Mutating a nanobody against a PaaX family regulator

Target, a PaaX family transcriptional regulator from the Parcubacteria group: MTKEGEKVLRKWELADYSLRKPKKWDGKWRMIIFDIPEKKRKVRKQISTLFNQAGLHRLQDSVWVYPYDCEDIIGLLKTDFGIGKDLLYVIANEIENDKHLRSEFGLLNS

Starting nanobody: QVQLQESGGGLVQAGGSLRLSCAASGTISSNDFTGWYRQAPGKQREWVAGILSSGIKAYADFVKGRFTISRDNAKNTVFLQMNSLKPEDTAVYYCNRRVLRGGSSSNPWGKGTQVTVSS

Computed backbone of the complex, before any changes:
């Protein structure tokens, strides 16, 4: 385990603790888009593992979505993984044809 | 290396329409995200809309159904159809294409196209 790996594990526990699921969804999607170069594929795999454990849904390679606030996990990526310039975080009021996403997160209002 | 060129801006009255184009030259990745952004004087650049290579489209809150993003794969061009324009939409509009797995240094910004909406 590298020093960087140990930092990631400690921050993972904090990010996992900090992620909150509000009582009501605000109708907005948090999209995390990263373009980590192929030479850093270990970092990309570590982030994918983190995102899966945090409950984010993968829309496609390097594109992830979550219905709730992600600021804590974004902070972790910027500080502990050093990928701030390889990361785009956007909040979308609308993703076209999002029924599958709503189903994935239990947001179909059923 | 991809080069981007925005076009289609101009002066239009409130309620009017414009269609912005983001033409890409060079090799296009099959896995990318193209976004439109805007920057008004004294403000930070803000995301407007985006389209994934898969065709999935997403929009910022202030769009409220007024803008539509689309892609013509044959021409390697992404469009932003802007309807019901308001003076608040006045800004320089930029496109940015993120080649997924390419790293941030390979993600060029265009030079922007001015959109001015008069009241």

The site spans several target strands and their loops. Binder Phe33 and Trp47 cover hydrophobic strand residues, while CDR2 reaches target Gln60 and pairs backbones with target Asn93, Glu94 and Glu96. CDR3 meets acidic target loops. Numbering is sequential, not by an antibody scheme. All structures and binding outcomes here are computed, not measured. Each step mutates the incumbent, the best design so far.

Step 1. Given F33L, S53D and Y59M, the binder is predicted to bind far worse. No reliable pose emerges. The original residues engaged target Ile33 and Leu88, Gln60, and Glu94 and Glu96, respectively. Losing two aromatic rings may matter, but the effects cannot be separated.

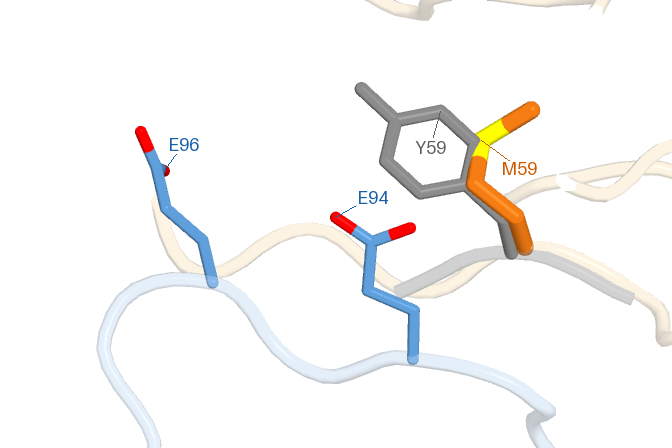
Y59M near target Glu94 and Glu96, with the old side chain gray, the new one orange and target residues blue. The close-ups each come from a single predicted structure, whose polar contacts are dashed; the text counts only contacts that most of the models share.

Step 2. With K57G in CDR2, predicted association is favored over the incumbent. Lysine lay against target Glu96. Glycine keeps the backbone pairing and adds a hydrogen bond from its backbone to that residue, and binder Ala58 now meets target Ile95. Removing the side chain may let the strands settle together. This becomes the incumbent.

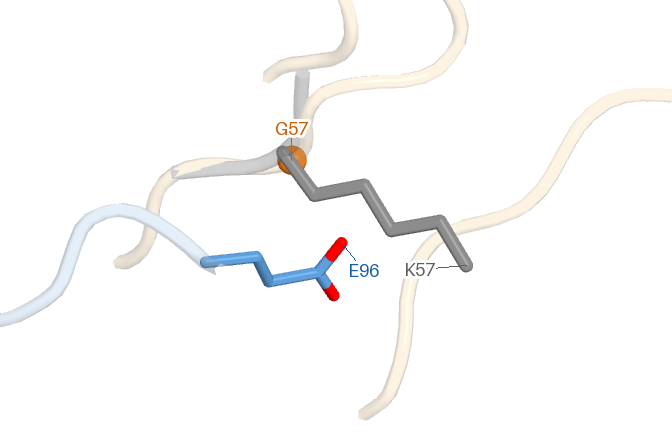
K57G beside target Glu96.

Step 3. The I56T variant is expected to bind far less avidly. Binder Ile56 only grazed target Ile95 and Glu96, yet threonine leaves the placement uncertain. Such light contact does not explain the loss.

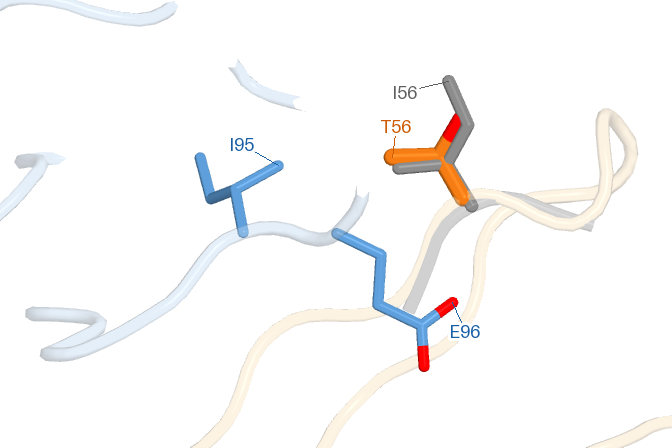
I56T overlaid on the earlier pose, near target Ile95 and Glu96.

Step 4. With I28T, I56T and A58V, the binder is predicted to bind less readily. It adopts a different pose, where none of the mutated residues holds a steady contact. Binder position 28 had none before, but position 58 loses target Met31 and Ile95. The change of pose obscures individual effects.

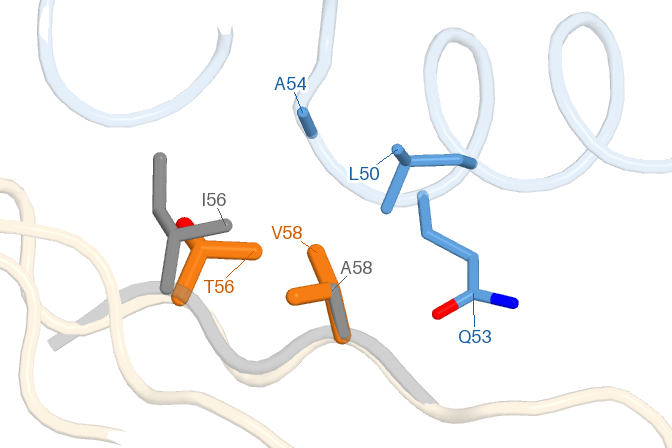
A58V and I56T, with the old binder overlaid on the new pose, near target Leu50, Gln53 and Ala54.

Step 5. Given Y59N, R101L and N107I, the binder is expected to bind much worse. The model cannot place it with confidence. Gone are the ring against target Glu94 and Glu96, the arginine that formed salt bridges with target Glu38 and Asp61, and the asparagine that hydrogen-bonded to target Asp35. Any could contribute.

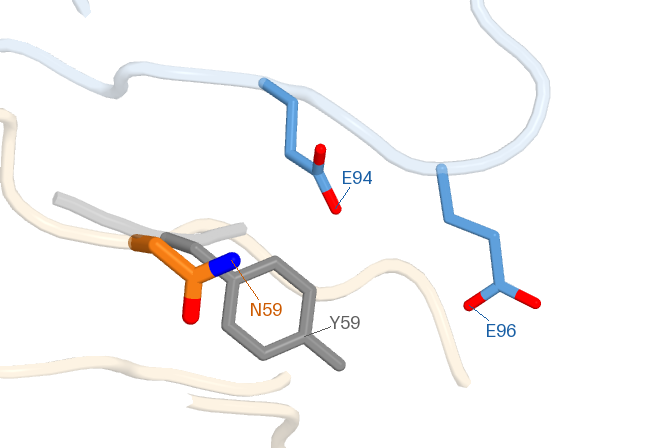
Y59N near target Glu94 and Glu96.

Step 6. With L52Q, predicted association is strongly disfavored. Binder Leu52 rested on target Leu59, Gln60 and Val63, and glutamine yields no dependable pose. A polar amide probably suits this largely hydrophobic patch poorly.

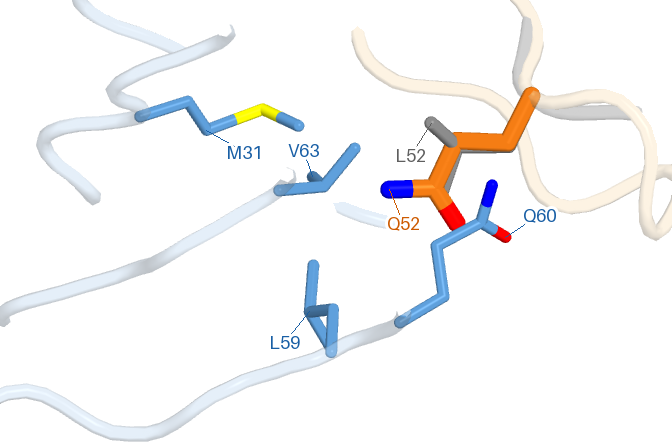
L52Q overlaid on the earlier pose, near target Leu59, Gln60 and Val63.

Step 7. The L52Y variant is expected to bind far less avidly. Again the pose is unresolved. Tyrosine offers plenty of nonpolar surface but is longer, flatter and hydroxyl-tipped, so the patch around target Val63 may select for shape too.

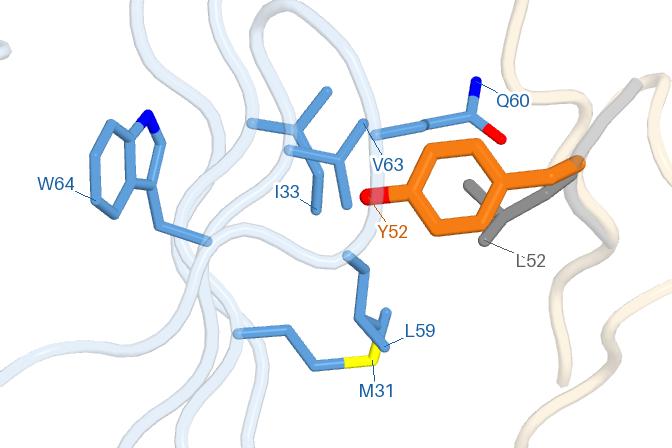
L52Y overlaid on the earlier pose, near target Met31, Leu59 and Val63.

Step 8. With F33R, L52N and L100P, the binder is predicted to bind much less readily. No settled complex appears. Charge and polarity replace hydrophobic residues facing target Ile33, Leu88 and Val63, while proline constrains CDR3 where leucine touched target Ile33 and Ser62. Each is a plausible cause.

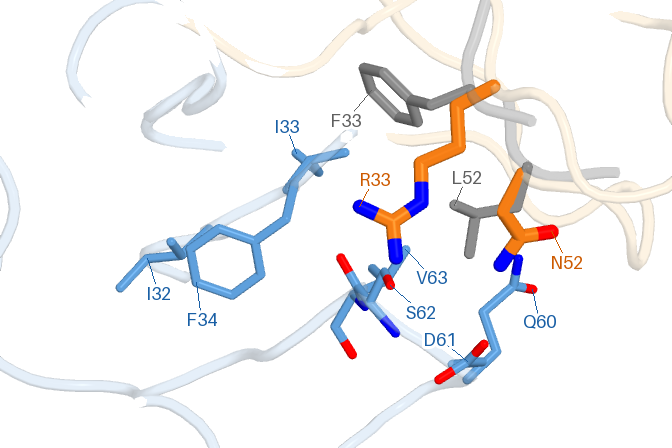
F33R and L52N overlaid on the earlier pose, near target Ile33, Gln60 and Val63.

Step 9. Given D32H, A58R and R98V, the binder is predicted to bind far worse. Its placement is uncertain. Binder Asp32 only brushed target Gln60. The other mutations look more disruptive, putting a long cation against target Met31 and Ile95 and removing the salt bridge to target Asp35, though neither is isolated.

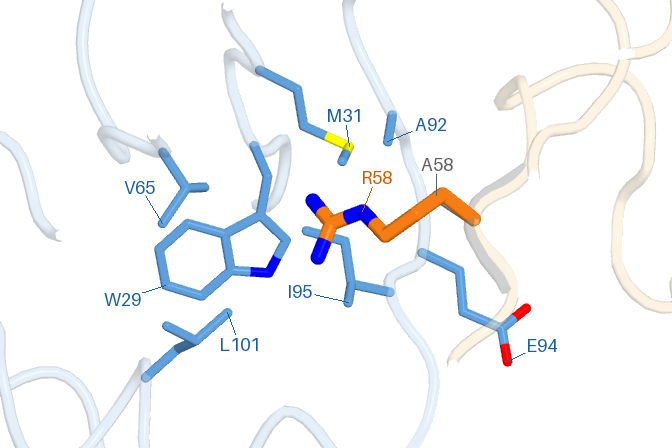
A58R overlaid on the earlier pose, near target Met31, Ala92 and Ile95.

Step 10. With F33Y in CDR1, predicted association is heavily disfavored. One added hydroxyl leaves no trustworthy pose. Phenylalanine sat against target Ile33 and Leu88, whose side chains cannot hydrogen-bond, so burying a polar group there is probably costly.

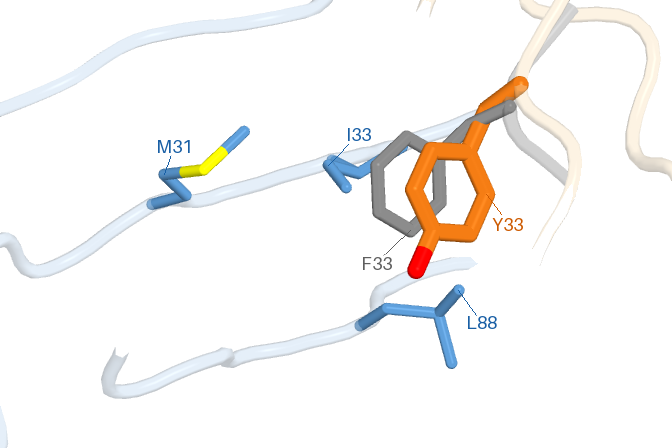
F33Y near target Met31, Ile33 and Leu88.

Step 11. The S53W, L100I and G103L variant is expected to bind far less avidly. It finds no clear position. Binder Ser53 lightly touched target Gln60, Gly103 skimmed target Asp35 and Pro37, and Leu100 met target Ile33 and Ser62. Added bulk or altered branching may crowd these loops.

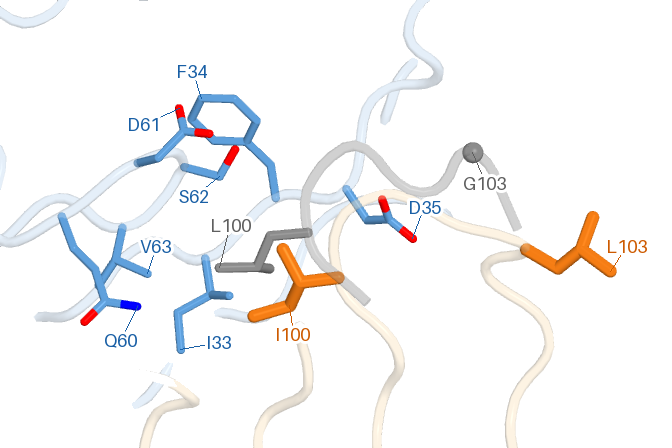
L100I and G103L near target Ile33, Asp35 and Ser62.

Step 12. With Y59M alone, the binder is predicted to bind much less readily. The pose is again unreliable. Tyrosine lay along target Glu94 and Glu96 and hydrogen-bonded to the latter, and flexible methionine offers neither ring nor hydroxyl. This mutation could by itself account for step 1.

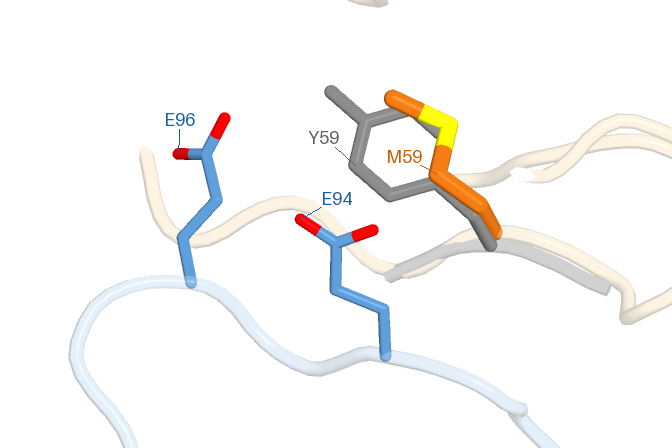
Y59M near target Glu94 and Glu96.

Step 13. Given A58V alone, the binder is predicted to bind better. Valine keeps alanine's partners, target Met31 and Ile95, and probably fills the space more fully while favoring strand geometry. Binder Asn31 gains a hydrogen bond to target Asp61, and the backbones of binder Asp32 and Ser53 bond to target Gln60. These changes come with the loss of the binder's Leu52 contact with target Val63 and its Arg98 salt bridge. This is the new incumbent, which suggests that step 4 suffered from its other mutations.

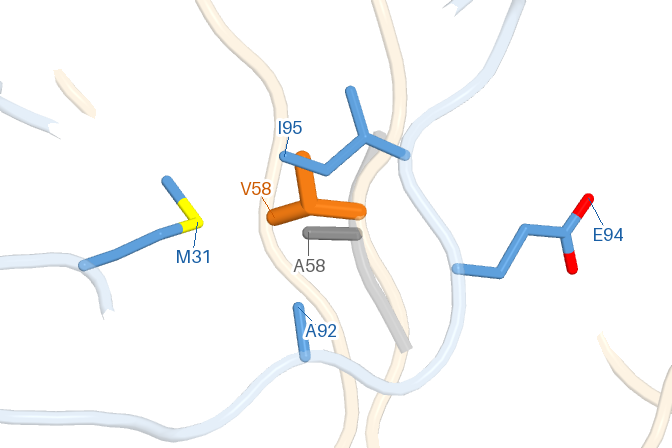
A58V near target Met31, Ala92 and Ile95.

Step 14. With N31D, L100N and R101G, predicted association is favored over the incumbent. Binder Asp31 hydrogen-bonds to target Gln60 and Ser62, despite the like charge of target Asp61 nearby. Binder Asn100 keeps leucine's contact with target Ser62 but not Asp61. Binder Gly101 gives up a salt bridge to target Glu38, sheds a likely repulsion from target Arg44, and extends its backbone pairing from Glu38 to Ile36. Binder Phe33 and Leu52 both gain target Val63, while some hydrogen bonds to target Gln60 and Asp35 lapse. No single mutation can be credited, and all three carry forward.

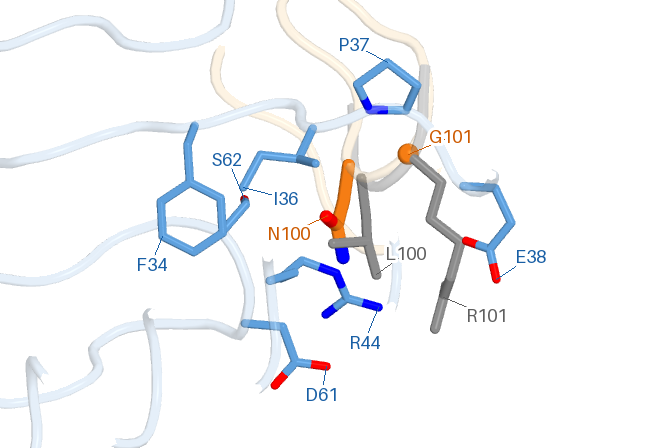
R101G and L100N near target Ile36, Glu38, Arg44 and Ser62.

Step 15. The Y59L variant is expected to bind far less avidly. Leucine preserves the backbone bonds to target Asn93 and Glu94 but loses tyrosine's packing and its bond to target Glu96. Binder Tyr37 takes over target Leu88 from Phe33, and binder Arg98 lets go of target Asp35. Backbone pairing alone appears insufficient.

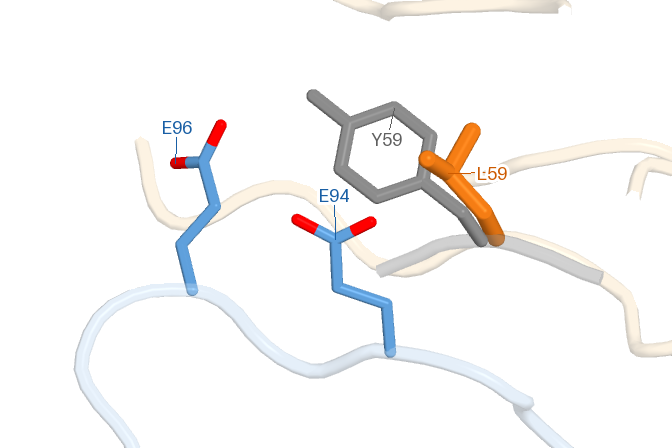
Y59L near target Glu94 and Glu96.

Step 16. With L52R, the binder is predicted to bind much less readily. No convincing pose remains. A long, charged side chain presumably cannot replace leucine's compact fit against target Leu59 and Val63, consistent with the other substitutions here.

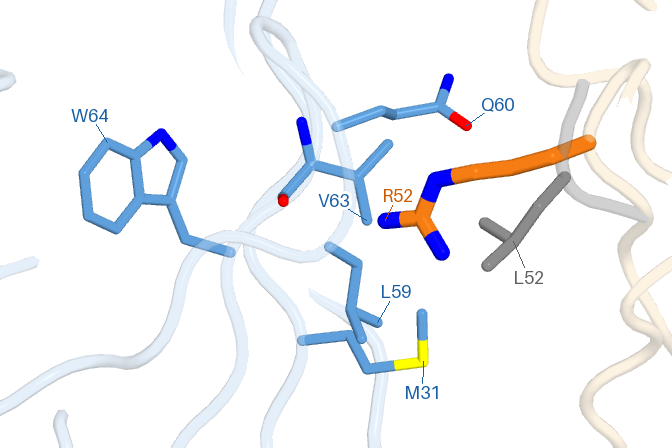
L52R overlaid on the earlier pose, near target Leu59, Gln60 and Val63.

Step 17. Given I56K, R98T and N107K, the binder is expected to bind far worse. The pose shifts, and binder position 56 moves from target Glu96 to target Ala54. Binder Arg98 and Asn107 both held target Asp35, but their replacements make no lasting contact. Binder Asp31 also loses its hydrogen bonds, and Phe33 leaves target Leu88. Releasing target Asp35 may contribute.

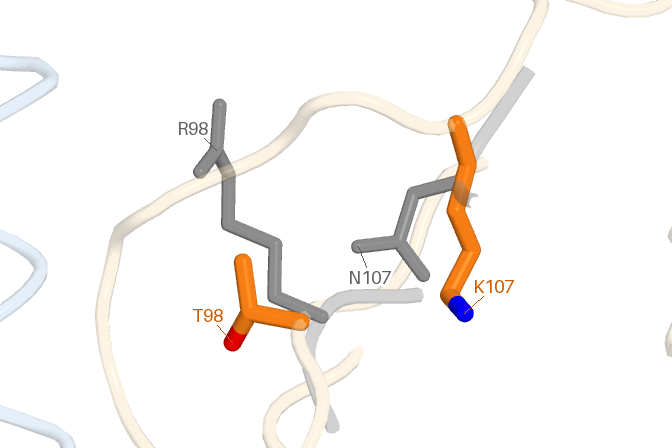
R98T and N107K, with the old binder overlaid on the new pose and no target residue near enough to draw.

Step 18. With D31Y, I56N and G57R, predicted association is strongly disfavored. Binder Arg57 keeps the backbone bonds and adds a salt bridge to target Glu96, while binder Asn56 trades packing there for a hydrogen bond to target Asn97. However, binder Tyr31 loses target Gln60 and Ser62, binder Phe33 loses target Val63 and Leu88, and binder Leu52 loses target Leu59. The polar gains apparently cannot offset these losses.

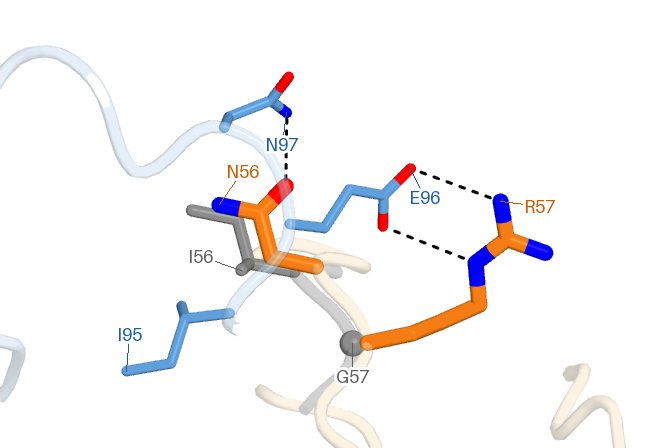
G57R and I56N near target Ile95, Glu96 and Asn97.

The best design comes from step 14 and carries N31D, K57G, A58V, L100N and R101G. It is predicted to bind far better than the start, with a confidently modelled interface.

Final nanobody: QVQLQESGGGLVQAGGSLRLSCAASGTISSDDFTGWYRQAPGKQREWVAGILSSGIGVYADFVKGRFTISRDNAKNTVFLQMNSLKPEDTAVYYCNRRVNGGGSSSNPWGKGTQVTVSS

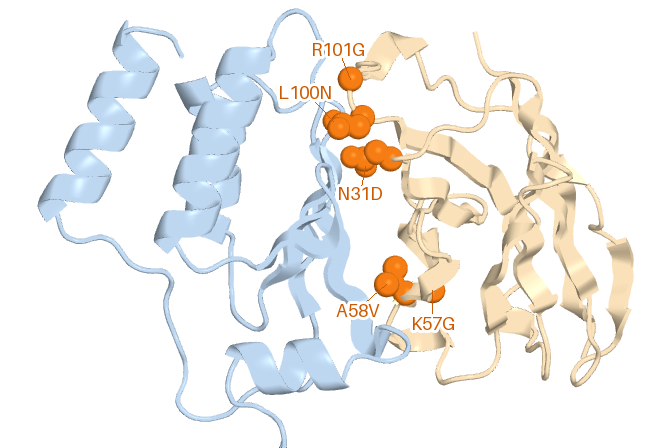
The final complex, with the target pale blue, the binder pale orange and side chains that differ from the start as orange spheres.

The predictions favor a closely fitted hydrophobic center: binder Phe33 on target Ile33, Val63 and Leu88, Leu52 on target Leu59 and Val63, and Val58 on target Met31 and Ile95. Binder Trp47 covers target Val90 and Ala92 but remains untested. Along the target's Asn93 to Glu96 edge, they favor backbone pairing, with glycine at binder position 57 and tyrosine at 59. Every variant replacing binder Ile56 fares worse, for unclear reasons.

At the target's loops, the favored design uses binder Asp31 to hydrogen-bond with Gln60 and Ser62, Gly101 to pair with the Ile36 and Glu38 backbone, and Arg98 and Asn107 to hold Asp35, though these choices rest on combined mutations. The predictions argue against polar or bulkier residues at binder positions 33 and 52, removing the Tyr59 side chain's ring and hydroxyl, and gaining salt bridges at the expense of hydrophobic packing.